Designing a minibinder against a DUF3168 protein

A surface that mixes nonpolar side chains, charges and exposed backbone poses a chemical problem. Covering the nonpolar parts is favorable, but any polar group covered along with them loses its water and needs a new partner. Our target, a DUF3168 domain-containing protein from a Cellulosimicrobium species, offers such a surface to a helical minibinder of 78 residues.

Target sequence: MNVDDKVLVTRVIEVLADRCGWAWRPAGPAYTEADDVGLYYGPIGTTPNRAVGVTLYAADDGMAEGALSVRRVQLRFRGAPRDPSSPDELASRAFDALAGLSRVAGFAVVTPGPRGAPMGVDGNHRSARADSYQIIIDLPED

Starting binder: SNEFEGLSDEEMLEVFSELVKQAKSMSPEIQKHAQQYVDVFQSLAKLVRDSGGKDEDAIDGMAIILRLFARFLRKNRQ

Predicted starting complex, target first:
Amino acid sequence: MNVDDKVLVTRVIEVLADRCGWAWRPAGPAYTEADDVGLYYGPIGTTPNRAVGVTLYAADDGMAEGALSVRRVQLRFRGAPRDPSSPDELASRAFDALAGLSRVAGFAVVTPGPRGAPMGVDGNHRSARADSYQIIIDLPED
Amino acid sequence: SNEFEGLSDEEMLEVFSELVKQAKSMSPEIQKHAQQYVDVFQSLAKLVRDSGGKDEDAIDGMAIILRLFARFLRKNRQ
Repeated sequence: MNVDDKVLVTRVIEVLADRCGWAWRPAGPAYTEADDVGLYYGPIGTTPNRAVGVTLYAADDGMAEGALSVRRVQLRFRGAPRDPSSPDELASRAFDALAGLSRVAGFAVVTPGPRGAPMGVDGNHRSARADSYQIIIDLPED
Repeated sequence: SNEFEGLSDEEMLEVFSELVKQAKSMSPEIQKHAQQYVDVFQSLAKLVRDSGGKDEDAIDGMAIILRLFARFLRKNRQ
């Protein structure tokens, strides 16, 4: 199995879209406020209010000597205006979709990393939070 | 092909304890890498406990990690 960083991040996004019912339209049309939650590869755009961005931030290829191969992704959750609990609601749904996830799209297993990093409030009064996840890659046997 | 599939949570914890014991008899470098498998297994075990044993994906994940851990130890046995 080939490990491609873009494919891996896209697969995480697709799992979130499928299990959480969040919008994923990489080829358009652009999100509008009619979209409940919009998924982004990396940086979150302006719309919709509630959005989730997925970024790969570390890779450890321990394939030499049989050490564990790991990819680390960060999910950034932007909540509804003037609702500080909104990012936590999104993060809880993502946790239910990802924590312990096994044998999906070339992942061996997904485990939670540090969760709940505050990311401030933007000019539209939307609070944000970041959570990390570890994706374990299953290496083929000889 | 997963010899640990179908084990109960308690049976998997027993296997895990045996693999940790084996790792402790190996070089410090191997023990450092073994800690990665330990951390992942413990994270999955916590998910299973927090769900009251109902998190089927995490249970599958525990079995997968045991297979990977056992494979790692076999490849590094001297």

Every structure and outcome here is a model's prediction, and none is a laboratory measurement. Each step mutates the parent, meaning the best design so far, and is compared with it. Mutated residues always belong to the binder, and the partners they touch belong to the target.

Q: What does S43K + L47H do? On the binder's second helix, Ser43 rests on target Thr111, and Leu47 on Phe95 and Ala99.

A: The variant scores below the parent. Both positions keep their partners, and Lys43 adds a hydrogen bond to the Pro112 backbone, but distant contacts with target Glu65, Ala67 and Asp142 disappear. Polar histidine may suit the nonpolar patch less well than leucine.

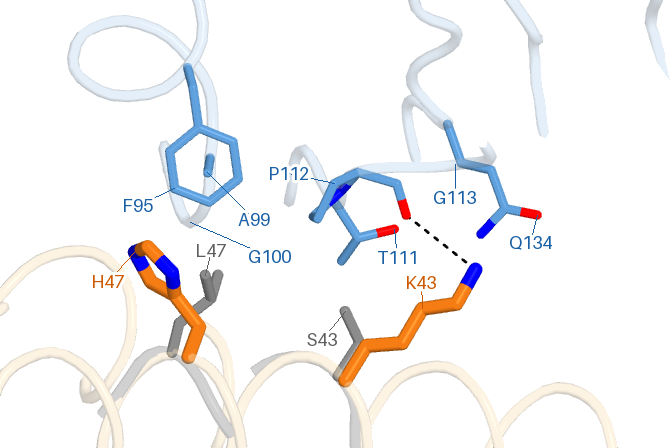
L47H and S43K near target Phe95, Ala99, Thr111 and Pro112, with old side chains gray, new ones orange and target residues blue. The close-ups each come from a single predicted structure, whose polar contacts are dashed; the discussion ignores those that don't recur across predictions.

Q: How about H33M + D60H + L68F + N76R? His33 lies against target Ala67, and Asn76 hydrogen-bonds to the Glu65 backbone. Binder Asp60 grazes Ser102, while binder Leu68 brushes target Leu68, Ala108, Ile136 and Asp138.

A: The set is predicted to be tolerated, with no real change, and the parent stays. His60 meets Arg103 and Phe68 meets Ala108 and Asp138, while Met33 and Arg76 hardly reach their partners. Gains and losses may cancel.

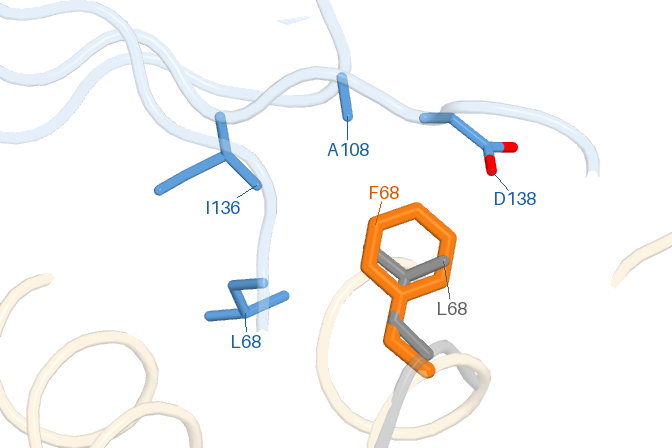
L68F beside target Leu68, Ala108, Ile136 and Asp138.

Q: What follows from Y37L + F72S? Tyr37 hydrogen-bonds to the target's Gly66 backbone and leans on Leu68. Phe72, on the third helix, covers Gly66 and Ala67.

A: The predicted effect is strongly negative, and the model cannot place the binder reliably. Removing both aromatic rings probably leaves this target loop too little to rest against.

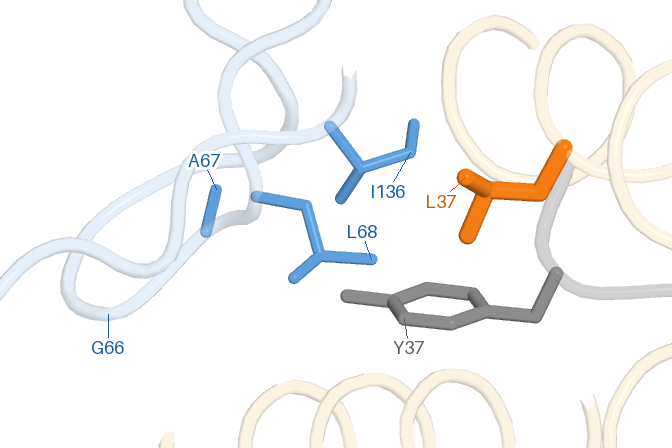
Y37L with target Gly66, Ala67, Leu68 and Ile136.

Q: How does L44K + D57H + R71L + F72M fare? Leu44 sits on target Val109 and Thr111, and Phe72 on Gly66 and Ala67. Asp57 forms a salt bridge with Arg19 and a backbone hydrogen bond with Ser102. Arg71 pairs with Asp138 and touches Glu141.

A: It is far inferior by the score. Lys44 keeps Val109 and bonds to the Val110 backbone, and His57 bonds to Arg19, but both salt bridges go and Met72 retains only Gly66. Putting a charge against the nonpolar strand is one plausible cost.

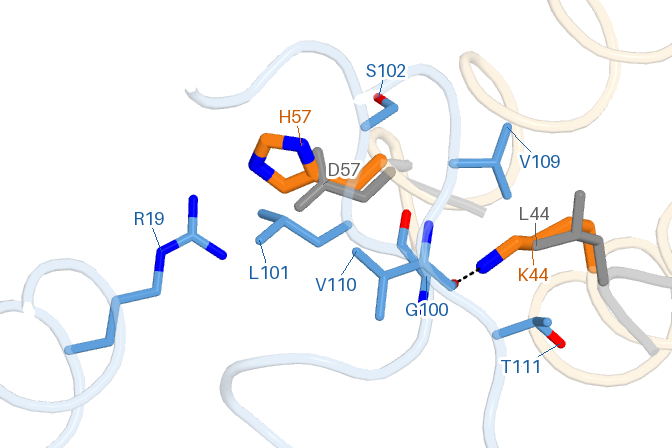
L44K and D57H among target Arg19, Leu101, Val109 and Val110.

Q: What happens with L47Y + R71M? Leu47 contacts target Phe95 and Ala99, and Arg71 contacts Asp138 and Glu141.

A: This is a poorer predicted binder. Tyr47 adds Gly100 and a hydrogen bond to the Ala99 backbone, while Met71 only skims Pro140. Binder Arg67 and Lys75 lose their salt bridges too, so the new contacts may not repay the losses.

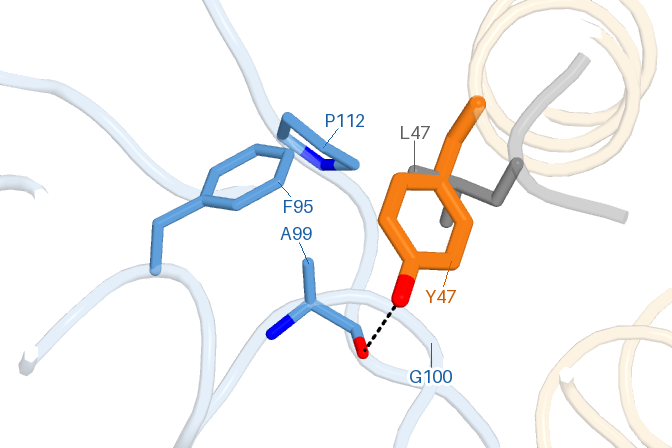
L47Y next to target Phe95, Ala99 and Gly100.

Q: What about D57L + R71E + K75G + N76Y? Asp57, Arg71 and Lys75 pair with target Arg19, Asp138 and Asp142 respectively, and Asn76 bonds to the Glu65 backbone.

A: The variant scores far below the parent. Leu57 settles on Leu101 and keeps its backbone bond to Ser102, but Glu71 and Gly75 find no lasting partner and Tyr76 just brushes Ala64. The acidic end of the target may repel Glu71, and glycine may loosen the helix.

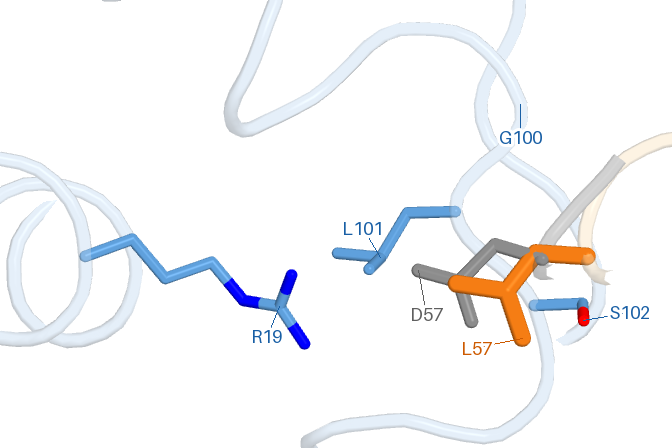
D57L near target Arg19, Leu101 and Ser102.

Q: What is the effect of S43D + I64E? Ser43 touches target Thr111, and Ile64 touches Arg103.

A: The score is essentially level, so the parent is kept. Asp43 stays on Thr111. Glu64 lies along Arg103, Ala108 and Val109 but also approaches Asp138, so repulsion may offset the extra packing.

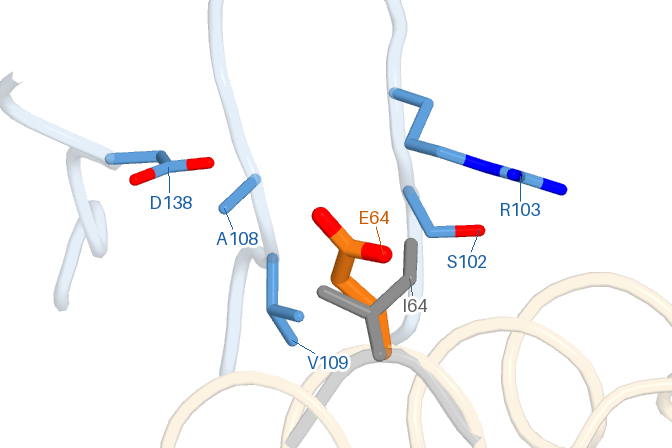
I64E with target Arg103, Ala108, Val109 and Asp138.

Q: Where does Q36G + L44Q + L47K + R67T lead? Gln36 rests on target Leu68, Leu44 on Val109 and Thr111, and Leu47 on Phe95 and Ala99. Arg67 pairs with Asp138.

A: It is predicted to be severely damaging, and no trustworthy binding arrangement emerges. Making both leucines polar probably removes much of the nonpolar contact, though the other mutations may contribute.

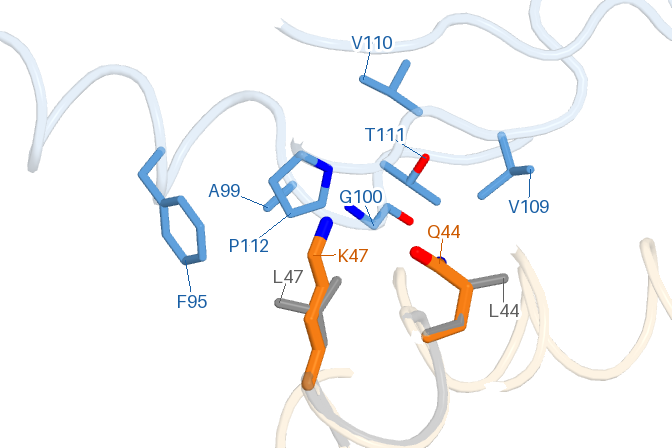
L44Q and L47K laid onto the parent's pose, near target Phe95, Ala99, Val109 and Thr111.

Q: And Y37R + L44W + R67L + N76Y? Tyr37 and Asn76 bond to the backbone of target Gly66 and Glu65. Leu44 covers Val109 and Thr111, and Arg67 meets Asp138.

A: The design is a much poorer predicted binder, with its position on the target unresolved. Tryptophan may be too bulky for the strand, but there are no reliable contacts to test that idea.

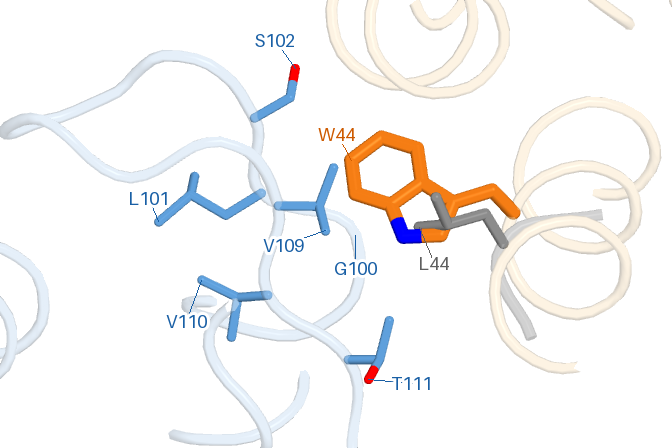
L44W beside target Leu101, Val109 and Thr111.

Q: What comes of L44F + L47H + R67K + R71M? The leucines span target Val109, Thr111, Phe95 and Ala99, and both arginines pair with Asp138.

A: The predicted effect is heavily negative, again without a dependable pose. Phenylalanine is nonpolar, so shape may matter at position 44, although the accompanying mutations could also explain the drop.

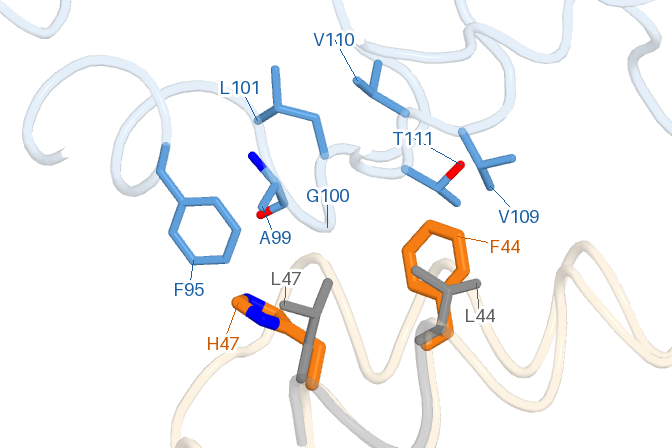
L44F and L47H near target Phe95, Ala99, Val109 and Thr111.

Q: How does Y37H + K75L compare? Tyr37 bonds to the target's Gly66 backbone and touches Leu68, while Lys75 pairs with Asp142.

A: It is superior by the score and becomes the parent. His37 keeps Leu68 without the hydrogen bond, and Leu75 lies against Glu65. Binder Arg67 and Arg71 give up their bridges to Asp138, while Ile64 and Arg67 reach Pro140 and Arg67 bonds to the Glu141 backbone. The third helix may sit more comfortably this way, but neither mutation can be credited alone.

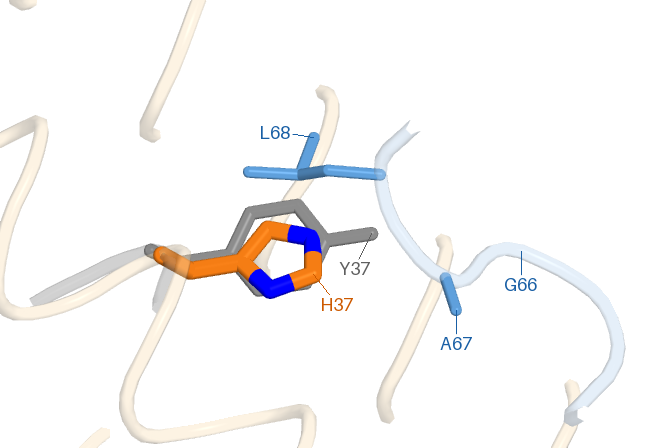
Y37H beside target Gly66, Ala67 and Leu68.

Q: What does L7M + D55M + I65M + L68R bring? Leu7 has no regular partner, and Asp55, in a loop, grazes target Ala99. Ile65 touches target Leu68, while the binder's own Leu68 touches target Leu68, Asp138 and Pro140.

A: This set is predicted to be advantageous, and all four mutations pass into the new parent. Met55 rests on Ala99, Met65 spreads across Leu68, Val109 and Ile136, and Arg68 lies on Leu139 and forms a salt bridge with Asp142. Met7 remains unengaged. Wider nonpolar coverage and the new charge pair plausibly outweigh binder Asp60's lost links to Ser102 and Arg103.

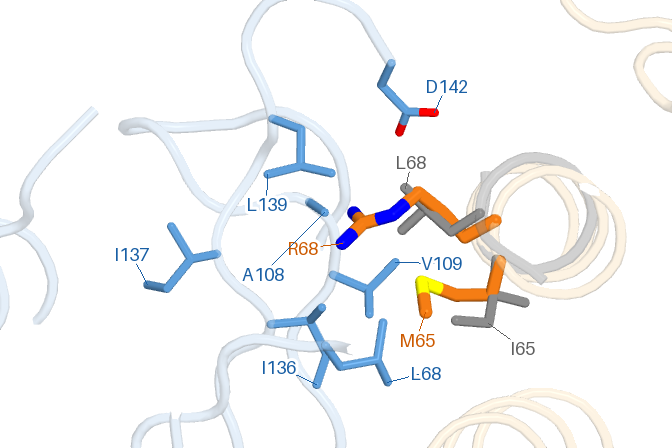
L68R and I65M among target Leu68, Val109, Ile136, Leu139 and Asp142.

Q: What about L44I + A58E + R68K + N76A? Leu44 covers target Val109 and Thr111, and Ala58 skims Gly100. Arg68 holds Leu139 and Asp142, and Asn76 bonds to the Glu65 backbone.

A: Despite two conservative swaps, it scores far below the parent. Ile44 loses Thr111, Ala76 loses its partner, and Glu58 makes only glancing contact. Lys68 switches to Leu68, Asp138 and Glu141. Keeping the same charge or greasiness may not preserve the fit.

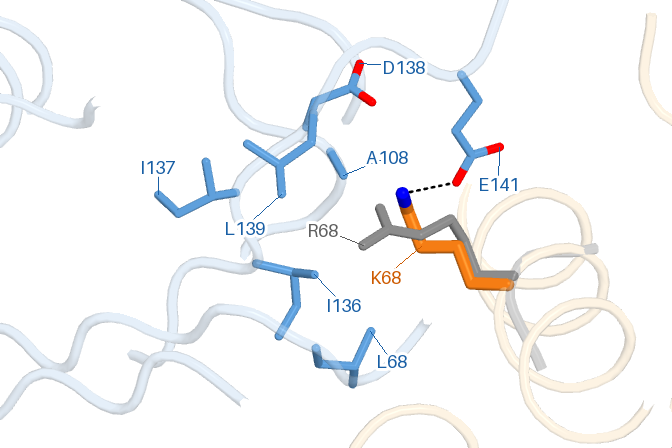
R68K with target Leu68, Asp138, Leu139 and Glu141.

Q: What does L47Q + I64V change? Leu47 now touches target Phe95, Ala99 and Pro112, and Ile64 touches Arg103.

A: The result is a far poorer predicted binder, even with new salt bridges elsewhere. Val64 keeps Arg103. Gln47 bonds to the Gly100 backbone but leaves Phe95, suggesting that a hydrogen bond is a poor trade for this nonpolar contact.

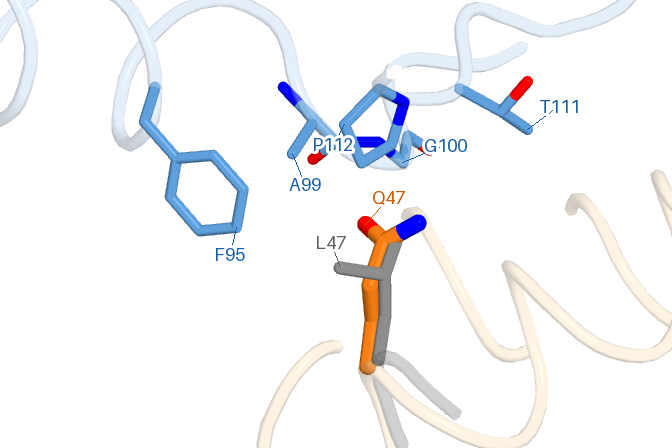
L47Q near target Phe95, Ala99, Gly100 and Pro112.

Q: How does R67H + F72R turn out? Arg67 sits near the like charge of target Arg103, and Phe72 covers Gly66 and Ala67.

A: The pair is predicted to be very damaging. His67 scarcely reaches Glu141, Arg72 keeps only Gly66, and binder His37 also loses Ala67. A flat ring probably suits these small loop residues better than a flexible, charged chain.

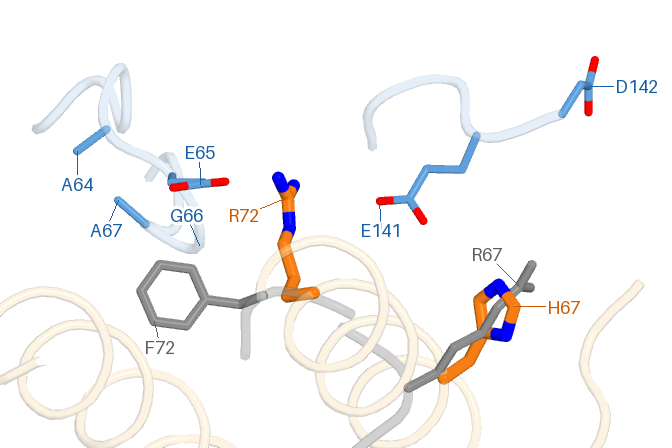
F72R and R67H beside target Gly66, Ala67 and Glu141.

Q: What happens with I30V + S43R + L47Q + A58L? Ile30 and Ala58 lightly touch target Ala64 and Gly100. Ser43 rests on Thr111, and Leu47 on Phe95, Ala99 and Pro112.

A: By the score, it is greatly inferior. Leu58 gains Ala99 and Gly100, but Val30 disengages, Arg43 only skims the surface, and Gln47 retains just Pro112. Uncovering Phe95 is again a likely contributor.

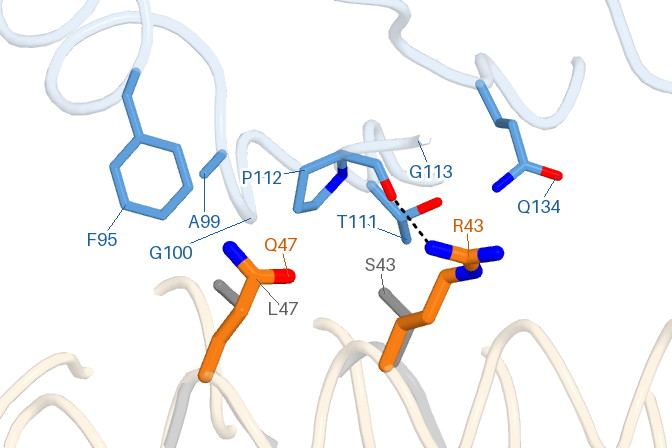
L47Q and S43R near target Phe95, Ala99, Thr111 and Pro112.

Q: And H33N + H37L + S43G + R68M? His33 touches target Gly62, Ala64 and Ala67, and His37 touches Ala67 and Leu68. Ser43 meets Thr111, and Arg68 meets Leu139 and Asp142.

A: The predicted effect is negative. Asn33 keeps only Ala67, Leu37 and Met68 touch only target Leu68, and Gly43 has no partner. Thinner coverage of the loop and the lost salt bridge may both count.

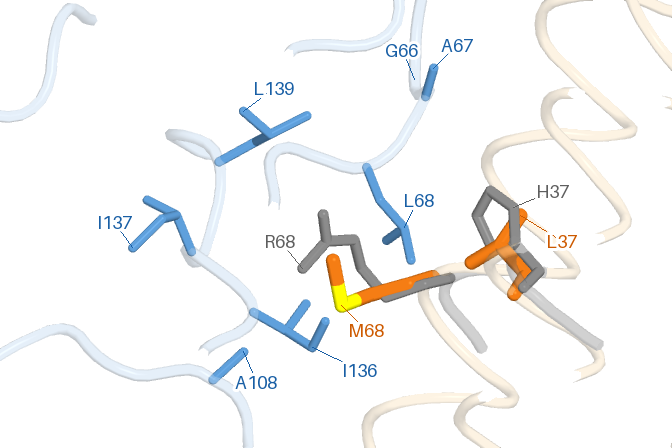
R68M and H37L with target Ala67, Leu68, Ile136 and Leu139.

Q: What is the effect of L47M + F72S? Leu47 lies on target Phe95, Ala99 and Pro112, and Phe72 on Gly66 and Ala67.

A: The variant scores below the parent. Met47 reaches Ala99, Gly100, Thr111 and Pro112 but misses Phe95. Ser72 bonds to the Gly66 backbone and lets go of Ala67. The new contacts seem not to replace the old.

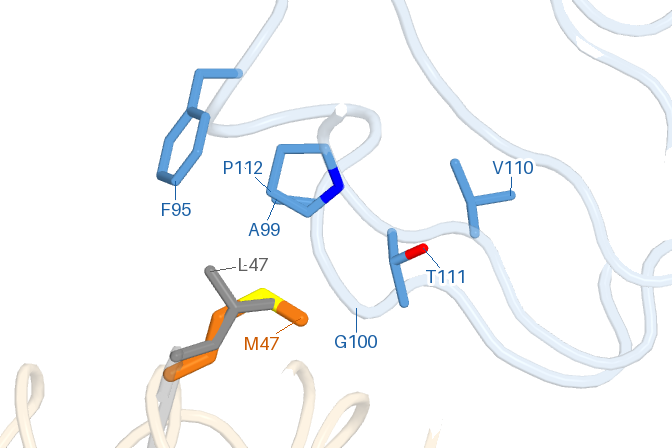
L47M among target Phe95, Ala99, Thr111 and Pro112.

Q: What does D9F + M12K do? Both positions are on the binder's first helix, without sustained target contact.

A: The pair is predicted to be tolerated, scoring about even, and is not carried forward. Neither new side chain engages the target, which probably explains the outcome, although binder His37 loses Ala67 and Met65 loses Ile136.

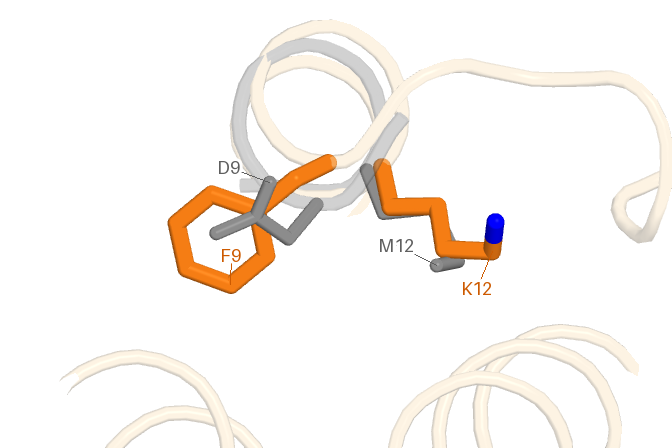
D9F and M12K, with no target residue close enough to be drawn.

The best design overall combines Y37H + K75L with L7M + D55M + I65M + L68R. It scores far above the start, and its interface is predicted with confidence.

Final binder: SNEFEGMSDEEMLEVFSELVKQAKSMSPEIQKHAQQHVDVFQSLAKLVRDSGGKMEDAIDGMAIMLRRFARFLRLNRQ

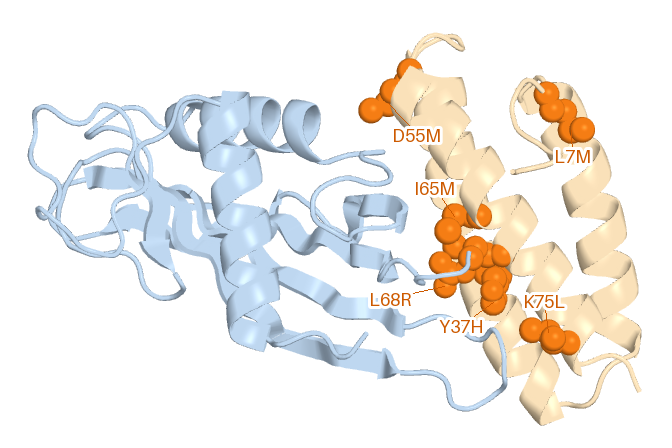
The final complex, with the target pale blue, the binder pale orange and side chains that differ from the start as orange spheres.

So what does this target want? Since mutations always come in groups, the lessons are inferences. The predictions favor a nonpolar center, with binder Leu44 on target Val109 and Thr111 and binder Leu47 on Phe95, Ala99 and Pro112. Every variant replacing either leucine scores lower, even with another nonpolar residue. Binder Met55, Met65 and the unmutated Val40 extend this coverage.

Along the target loop from Gly62 to Leu68, the predictions favor rings at binder His33, His37 and Phe72, with Leu75 and Asn76 meeting target Glu65. They also favor binder Arg68, long enough to lie on target Leu139 and pair with Asp142. Binder positions 43 and 64 accept acids together, and positions 9 and 12 appear permissive. The predictions argue against polar or bulkier replacements for the central leucines, against removing the Phe72 ring, and against giving up close nonpolar packing just to add a hydrogen bond or salt bridge.